# Mutating a minibinder against a Variovorax DUF3304 protein

The target is a DUF3304 domain-containing protein from Variovorax.

Target sequence: MKTITAGNASNRSRLASRLWRSVGVSYLVLMLIACDNNEMLAGDVTGYNHMPDSGWSIAGFTINGAGGSNAQPGSGAGNSCCMSFPKHWQPGMKAKIRWVYDVKVGDPRTPPPPQEAEVDIPEYTTKTAGAVQVHFYSDHRVKVVISIYGLGHPRYPMTAEDKLPWVTRNDIVDE

Starting binder sequence: MKKRAEYDVPYELYNADDADDDNGYFGNPSDFISKFLGYNPDDEDDKFVPEIYIKTDDDGKPKIYVRFIEV

The predicted pose of the binder on its target:
Amino acid sequence: MKTITAGNASNRSRLASRLWRSVGVSYLVLMLIACDNNEMLAGDVTGYNHMPDSGWSIAGFTINGAGGSNAQPGSGAGNSCCMSFPKHWQPGMKAKIRWVYDVKVGDPRTPPPPQEAEVDIPEYTTKTAGAVQVHFYSDHRVKVVISIYGLGHPRYPMTAEDKLPWVTRNDIVDE
Amino acid sequence: MKKRAEYDVPYELYNADDADDDNGYFGNPSDFISKFLGYNPDDEDDKFVPEIYIKTDDDGKPKIYVRFIEV
């Protein structure tokens, strides 16, 4: 009777040990996969003021709570550290942008009131992810790009019209 | 030559010595190439190579232009 019980307990113990080791290895593999899926990147935050004739500067902005600096009319913001974003882009990713206008010294006009917008984040890849770039347009329009590329690169995901005033020509010419 | 694009580069964004209030967006030529143009020579899939040149525009002032040539 004890020998029969010991035999059964020994077989269940060896089987349980094999299952436990297999569960342990599977758990470790799943944890590694989950870590890859949760990986975050960080990028500098910058901005572009596409309104050279408006007289409105961007006095400051935030994107998903990360701070951006000021941008004069027709100029860019400096780099600010940093916004976190997922390494792997997902459809439907949004950016919430808040910004405040100002005027040049001596301009008597009242600037427009503070603004807020939520916009789509265009697709990026693990190879193309980079700086968080906020673009300010007239009529309180805003766009976001996350890219290693800057405004002047052909792979920058904007139309020539959206790159004014800096891009005066965006033809691709076959020779 | 297959494809190219031409740009007027805003001089206000390229100001090596201006560090006040973010008016000096790019502090040196290396930052201009890497940050504004976004050229990364380590990207094997990037078929575009930048060419930087200077032209005098209609007001007689020299401007920096960049074009990307597909190779």
């Amino acid at each position: 009777m004890k020998t029969i019980t010991a035999g059964n307990a020994s077989n269940r113990s060896r089987l349980a040990s094999r299952l436990w080791r297999s569960v342990g290895v599977s758990y470790l593999v799943l944890m590694l996969i989950a870590c890859d899926n949760n990986e975050m990147l960080a990028g500098d935050v910058t901005g572009y003021n596409h309104m050279p004739d408006s007289g409105w500067s961007i006095a400051g902005f935030t994107i998903n709570g990360a701070g951006g600096s000021n941008a004069q009319p027709g100029s860019g913001a400096g780099n600010s550290c940093c916004m976190s974003f997922p390494k792997h882009w997902q459809p439907g990713m949004k950016a919430k942008i808040r910004w405040v206008y100002d005027v040049k010294v001596g301009d008597p006009r009242t600037p427009p009131p503070p603004q807020e917008a939520e916009v789509d984040i265009p697709e990026y890849t693990t190879k193309t992810a980079g700086a968080v770039q906020v673009h300010f347009y007239s009529d309180h329009r805003v766009k976001v790009v996350i890219s290693i590329y800057g405004l002047g690169h052909p792979r920058y995901p904007m139309t020539a019209e959206d790159k004014l005033p800096w891009v005066t020509r965006n033809d691709i010419v076959d020779e | 030559m297959k494809k190219r694009a031409e740009y007027d580069v805003p001089y206000e964004l390229y100001n090596a010595d201006d560090a006040d209030d973010d008016n000096g967006y790019f502090g040196n030529p290396s930052d201009f190439i890497s940050k504004f143009l976004g050229y990364n020579p380590d990207d094997e899939d990037d078929k575009f190579v930048p060419e930087i040149y200077i032209k005098t525009d209609d007001d007689g002032k020299p401007k920096i232009y960049v074009r990307f040539i597909e190779v």

All structures and outcomes here are computed rather than measured, so real binding may differ.

## Asp22Gln, Tyr25Trp and Phe68Ser

Q: Is binding lost with Asp22Gln, Tyr25Trp and Phe68Ser?

A: Yes, predicted binding declines from the starting design, our first reference. Binder strand residue Phe68 rests against target Gly152, His153 and Pro154, while loop residues Asp22 and Tyr25 only graze the target. The candidate cannot be placed reliably. Losing the aromatic ring at 68 is a plausible cause, but no mutation is isolated.

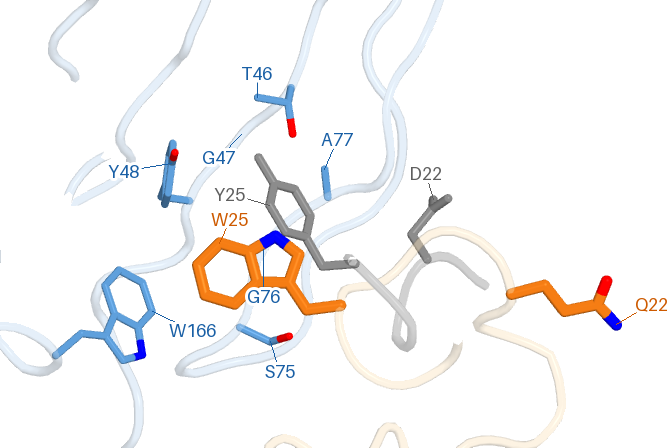
Tyr25Trp and Asp22Gln, with old side chains gray, new ones orange, and target residues including Tyr48, Gly76 and Trp166 blue. Each close-up shows one of several predicted models, with close polar atoms joined by dashes; only those that persist from model to model count as bonds in the text.

## Tyr25Phe

Q: Suppose I introduce Tyr25Phe. What happens to binding?

A: Predicted binding stays put, and the reference is unchanged. Without its hydroxyl, this binder loop ring lies against target Tyr48 instead of brushing Gly76, apparently an even exchange.

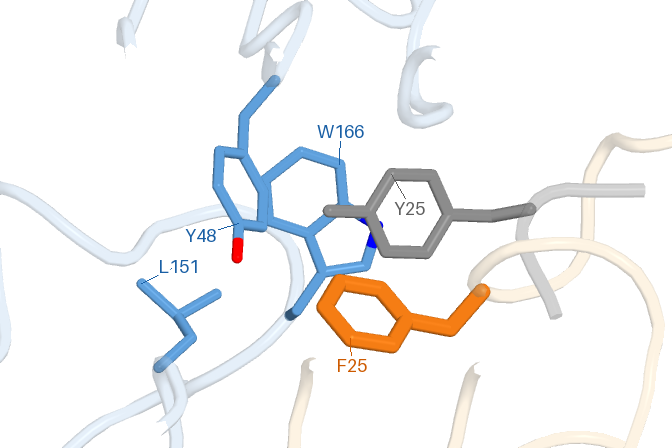
Tyr25Phe near target Tyr48, Leu151 and Trp166, with the old binder laid onto the new pose.

## Lys2Ile, Pro10Tyr and Asp45Thr

Q: I need a binder at least as good as the reference. Does the candidate with Lys2Ile, Pro10Tyr and Asp45Thr clear that bar?

A: Yes, it roughly matches it in the prediction, but is not adopted. Binder strand positions 2 and 10 make little contact before or after. Loop position 45 trades a salt bridge with target Lys127 for further hydrogen bonding to Arg155. A new salt bridge between binder Arg67 and target Glu175 may also compensate.

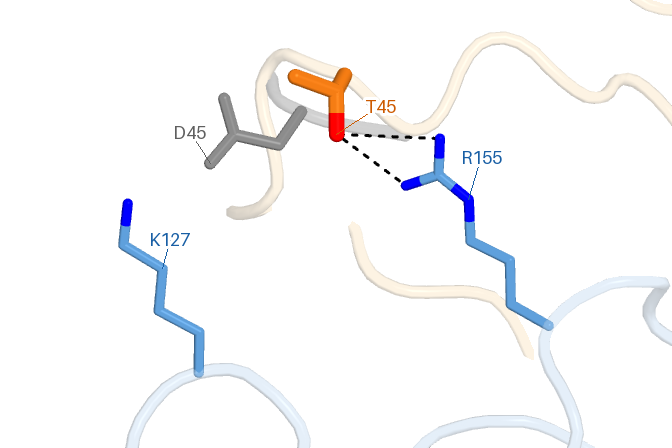
Asp45Thr with target Lys127 and Arg155.

## Ala5Asn and Glu6Ser

Q: Is binding lost with Ala5Asn and Glu6Ser?

A: No, it is predicted to be preserved, and the reference stays. On the binder's first strand, position 5 loses a faint contact with target Asp171, and position 6 loses its salt bridge to target Arg169. That charge pair seems dispensable here.

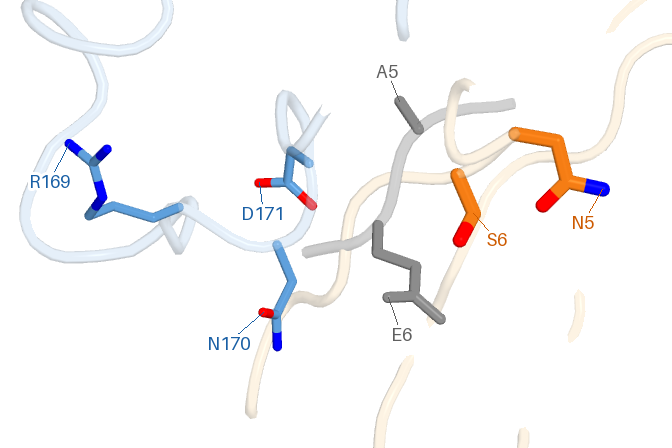
Glu6Ser and Ala5Asn beside target Arg169, Asn170 and Asp171.

## Phe68Trp

Q: What happens to binding if I introduce Phe68Trp?

A: Predicted binding increases greatly, and this candidate becomes the reference. On the binder's third strand, tryptophan keeps phenylalanine's packing against target Gly152, His153 and Pro154 and adds a hydrogen bond to the Gly152 backbone. Its broader ring and NH donor probably suit this loop's exposed backbone. Elsewhere, binder Val9 now meets target Trp166.

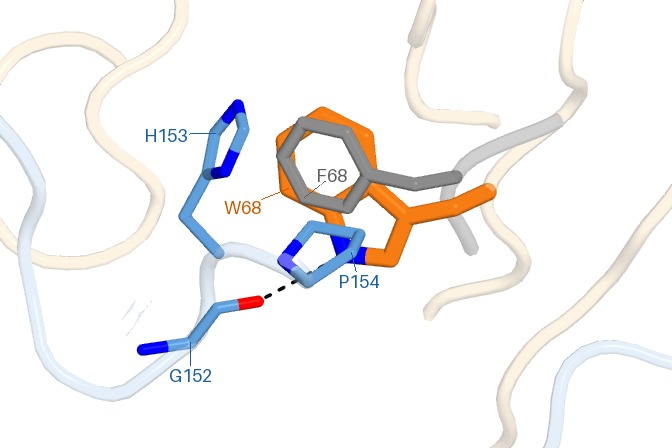
Phe68Trp with target Gly152, His153 and Pro154.

## Lys2Thr, Asp21Ser and Lys35Asp

Q: Is the candidate with Lys2Thr, Asp21Ser and Lys35Asp at least as good as the reference?

A: No, it is predicted to fall short. Binder position 2 stays peripheral, loop position 21 loses its hydrogen bond to target Gln72, and helix position 35 loses a backbone hydrogen bond with target Gly150. Either loss could contribute.

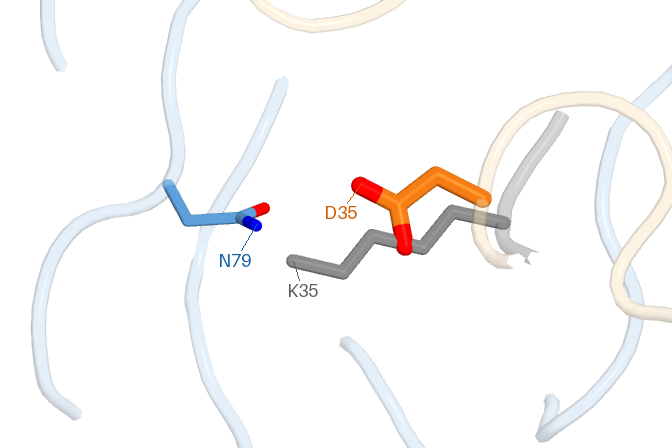
Lys35Asp near target Asn79.

## Asp22Thr, Phe36Tyr and Lys47Tyr

Q: Is binding lost with Asp22Thr, Phe36Tyr and Lys47Tyr?

A: Yes, predicted binding declines sharply, and no dependable complex emerges. In the reference binder's loops, Asp22 hydrogen-bonds to target Gly78 and Lys47 has no lasting contact. Helix residue Phe36 nestles among target Tyr48, Leu151 and Gly152. An added hydroxyl may fit poorly in that largely nonpolar spot, though the other mutations could share the blame.

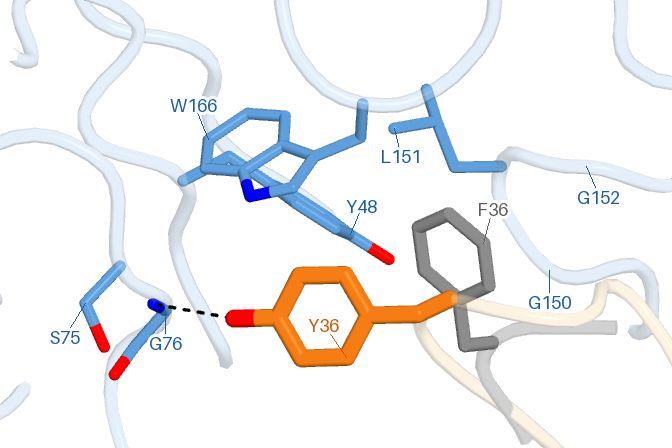
Phe36Tyr among target residues including Tyr48, Leu151, Gly152 and Trp166.

## Glu6Asn and Lys35Val

Q: Suppose I introduce Glu6Asn and Lys35Val. What happens to binding?

A: Predicted binding decreases. Binder position 6 gives up its salt bridge and backbone hydrogen bond with target Arg169, and position 35 again loses its backbone bond to target Gly150. Since serine is tolerated at 6 in an earlier candidate, suspicion leans toward position 35, where valine is also a poor helix former.

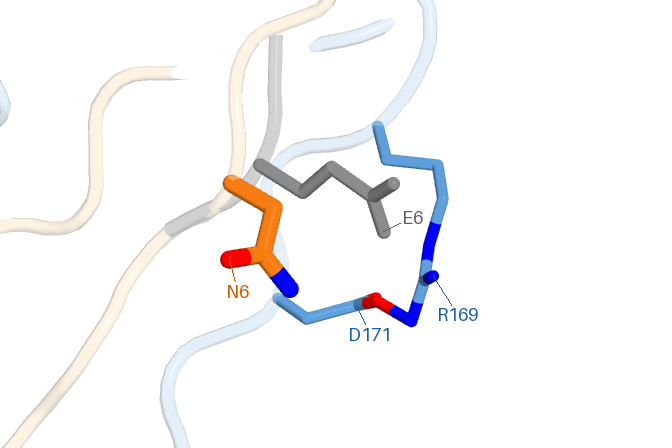
Glu6Asn with target Arg169 and Asp171.

## Arg4Ile, Asp21Asn and Asp46Glu

Q: I need to match the reference. Do Arg4Ile, Asp21Asn and Asp46Glu clear that bar?

A: Yes, the candidate surpasses it in the prediction, and all three are carried forward. Binder strand position 4 leaves its salt bridge with target Glu175 and its backbone pairing with Ile172 and Val173 for nonpolar contact with Pro154.

In the binder's loops, position 21 moves its hydrogen bond from target Gln72 to Ser75, while 46 keeps its bond to target His153 but loses a salt bridge to Arg155. Binder Asp8 takes over the target Arg169 salt bridge from Glu6. Covering Pro154 may help, but the gain belongs to the set.

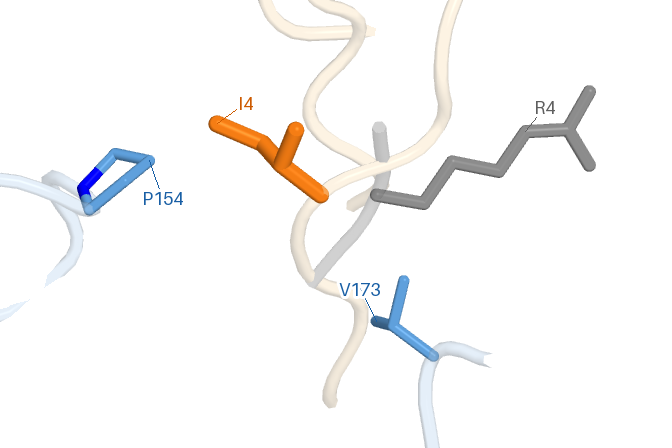
Arg4Ile near target Pro154 and Val173, with the old binder laid onto the new pose.

## Glu6Tyr and Leu13Gly

Q: Is binding lost with Glu6Tyr and Leu13Gly?

A: Yes, modelled binding declines steeply. Binder Tyr6 removes a negative charge near target Asp171 and leans on Arg169, which looks harmless. Gly13, however, loses leucine's contact with target Pro165 and Trp166. Uncovering that patch and loosening the binder loop could explain the drop, though Tyr6 is not cleared.

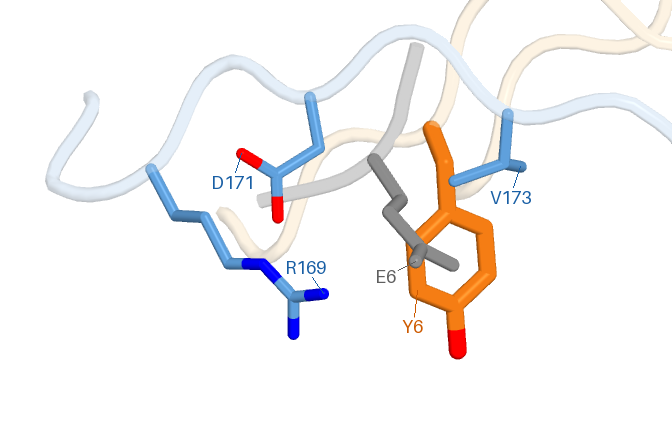
Glu6Tyr with target Arg169, Asp171 and Val173.

## Glu6Tyr, Asp8Glu and Trp68Phe

Q: What happens to binding if I introduce Glu6Tyr, Asp8Glu and Trp68Phe?

A: Predicted binding decreases greatly, and the binder shifts. Its Tyr6 now contacts target Arg169 and Val173. Glu8 keeps the salt bridge to target Arg169 but loses hydrogen bonding with Thr168. Phe68 still covers its target loop, without the bond to Gly152. Reversing Phe68Trp probably accounts for part of the loss.

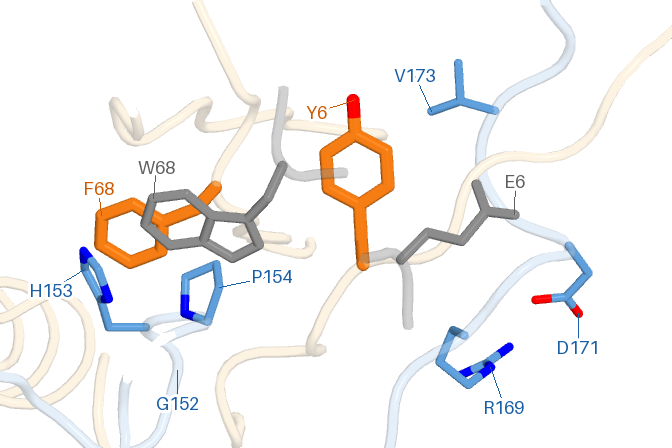
Trp68Phe and Glu6Tyr with target residues including Gly152, Pro154, Arg169 and Val173.

## Phe48Leu and Tyr65Arg

Q: Does the candidate with Phe48Leu and Tyr65Arg measure up to the reference?

A: Yes, it is predicted to surpass it and becomes the new reference. On the binder's second strand, the smaller Leu48 keeps phenylalanine's contacts with target Pro154 and Arg155. On the third, Arg65 puts a positive charge near target Arg169, where tyrosine has no stable contact. Binder Asn23 gains a hydrogen bond to target Ser75, but the mutated residues' own contacts do not explain the improvement.

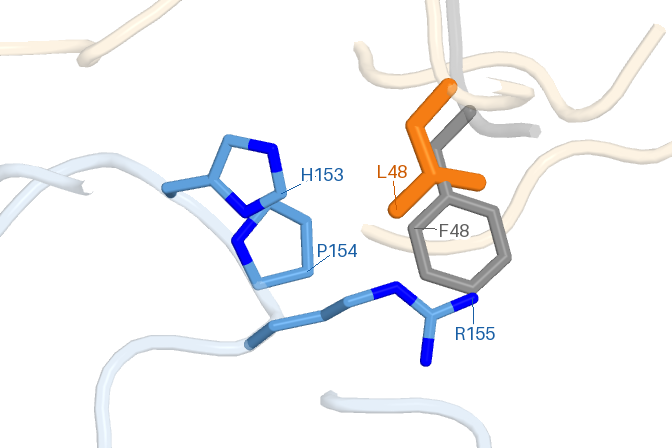
Phe48Leu with target His153, Pro154 and Arg155.

## Leu37Phe, Arg65Tyr and Trp68Phe

Q: Is binding lost with Leu37Phe, Arg65Tyr and Trp68Phe?

A: Yes, predicted binding declines severely, leaving the binder's placement uncertain. Its helix residue Leu37 lies against target Gly152 in the reference, and phenylalanine might crowd that spot. Tyr65 removes the charge near target Arg169, and Phe68 lacks tryptophan's donor for Gly152. Earlier results make Trp68Phe a likely contributor.

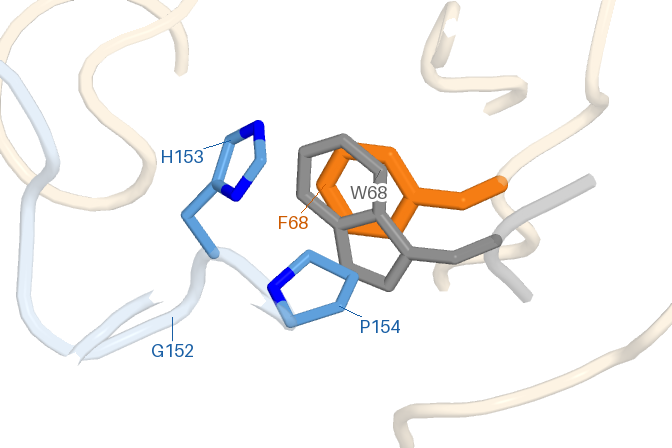
Trp68Phe with target Gly152, His153 and Pro154.

## Gly24Phe and Trp68Ile

Q: Suppose I introduce Gly24Phe and Trp68Ile. What happens to binding?

A: Computed binding decreases greatly. Binder loop position 24 goes from a glancing contact to lying against target Tyr48 and Gly76. Ile68, though, reaches only target Pro154, abandoning Gly152 and His153. The added loop packing apparently cannot replace the tryptophan, and may carry its own cost.

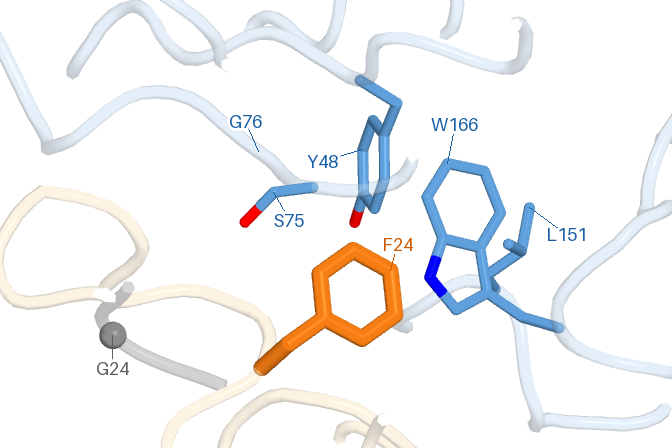
Gly24Phe near target residues including Tyr48 and Gly76, with the old binder laid onto the new pose.

## Arg65Trp

Q: I need a binder at least as good as the reference. Does Arg65Trp clear that bar?

A: No, the prediction has it falling short. Binder Trp65 removes the like charge near target Arg169 but finds no steady partner. Arginine is favored despite the apparent repulsion, for reasons the contacts do not reveal.

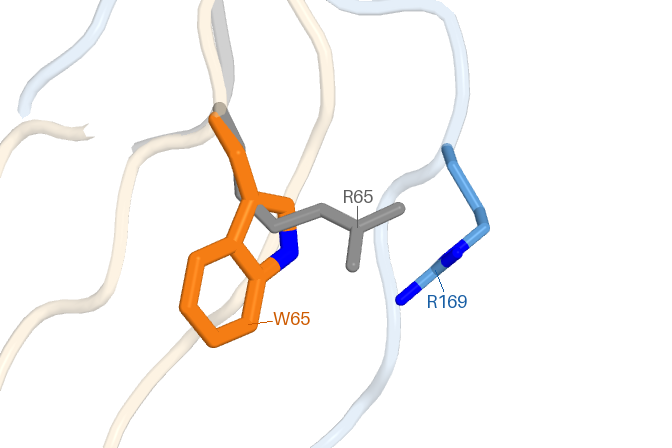
Arg65Trp near target Arg169.

## Asn23Tyr, Asp45Trp and Glu46Leu

Q: Is binding lost with Asn23Tyr, Asp45Trp and Glu46Leu?

A: Yes, binding is expected to decline. In the binder's loops, Tyr23 loses the hydrogen bond to target Ser75, Trp45 replaces the salt bridge to target Lys127 with packing, and Leu46 trades the bond to target His153 for contact with Tyr149. Taken together, these polar partners seem to prefer polar side chains.

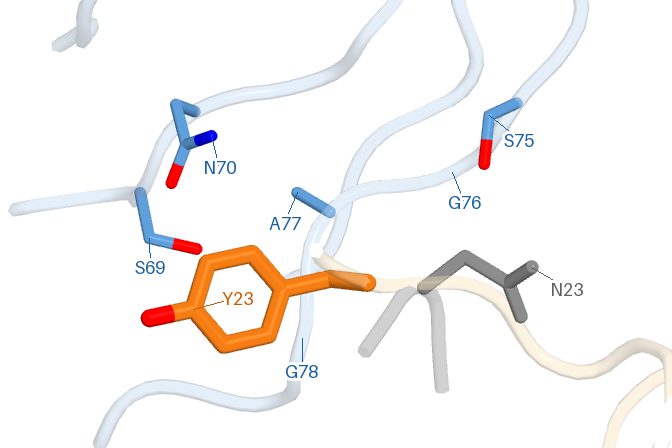
Asn23Tyr beside target residues including Ser75, Gly76 and Ala77.

## Asp8Leu

Q: What happens to binding if I introduce Asp8Leu?

A: Predicted binding decreases. Binder Leu8 keeps the backbone pairing with target Thr168 but loses the additional hydrogen bond there and the salt bridge to Arg169. Binder Tyr7 also loses its bond to target Gly152. This single mutation suggests that the carboxylate matters beyond strand pairing.

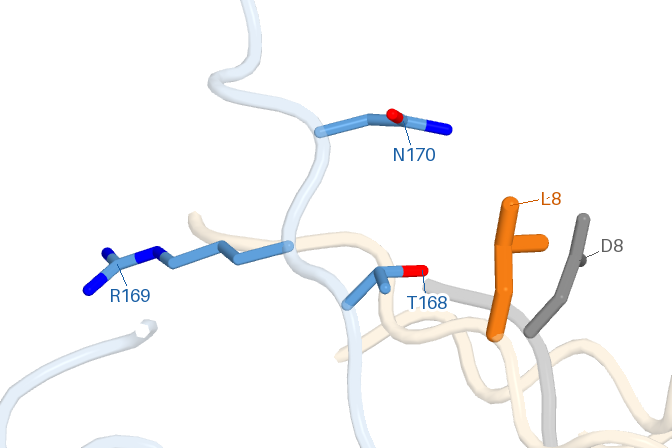
Asp8Leu with target Thr168, Arg169 and Asn170.

## Arg4Ile, Asp21Asn, Asp46Glu, Phe48Leu, Tyr65Arg and Phe68Trp together

The best design overall carries these six mutations. Its interface is modelled with confidence, and it is predicted to bind far better than the start.

Final binder sequence: MKKIAEYDVPYELYNADDADNDNGYFGNPSDFISKFLGYNPDDEDEKLVPEIYIKTDDDGKPKIRVRWIEV

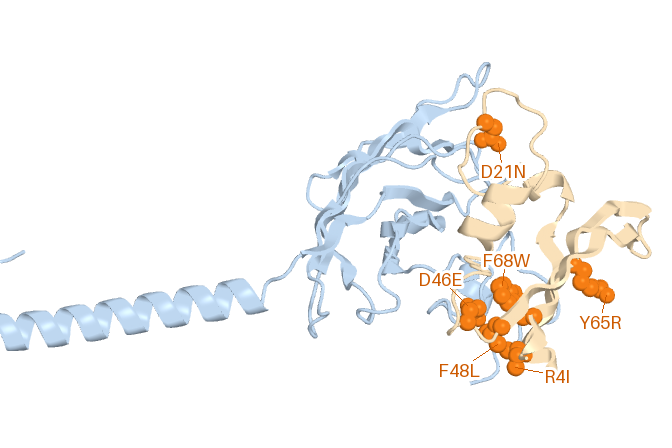
The whole final complex, with the target pale blue, the binder pale orange and side chains that differ from the start as orange spheres.

## What this target wants from a binder

Above all, the predictions favor covering the target's Gly152–Pro154 loop with tryptophan at binder position 68, which supplies both a broad ring and a hydrogen bond donor. Binder Ile4, Tyr7, Phe36, Leu37 and Leu48 add packing around that loop, while Val9, Pro10, Leu13 and Phe26 give target Trp166 nonpolar partners. None of these supporting positions is tested alone.

The predictions also favor aspartate at binder position 8, facing target Thr168 and Arg169, and arginine over tryptophan at 65. Less directly, they support polar side chains at binder positions 23, 45 and 46, facing target Ser75, Lys127 and His153. Binder position 25 accepts tyrosine or phenylalanine in the starting design.

The clearest binder changes to avoid are a smaller side chain at 68 and leucine at 8. Glycine at 13, tyrosine at 6 or 36, and replacements for Lys35 also warrant caution, although their predicted losses come only alongside other mutations.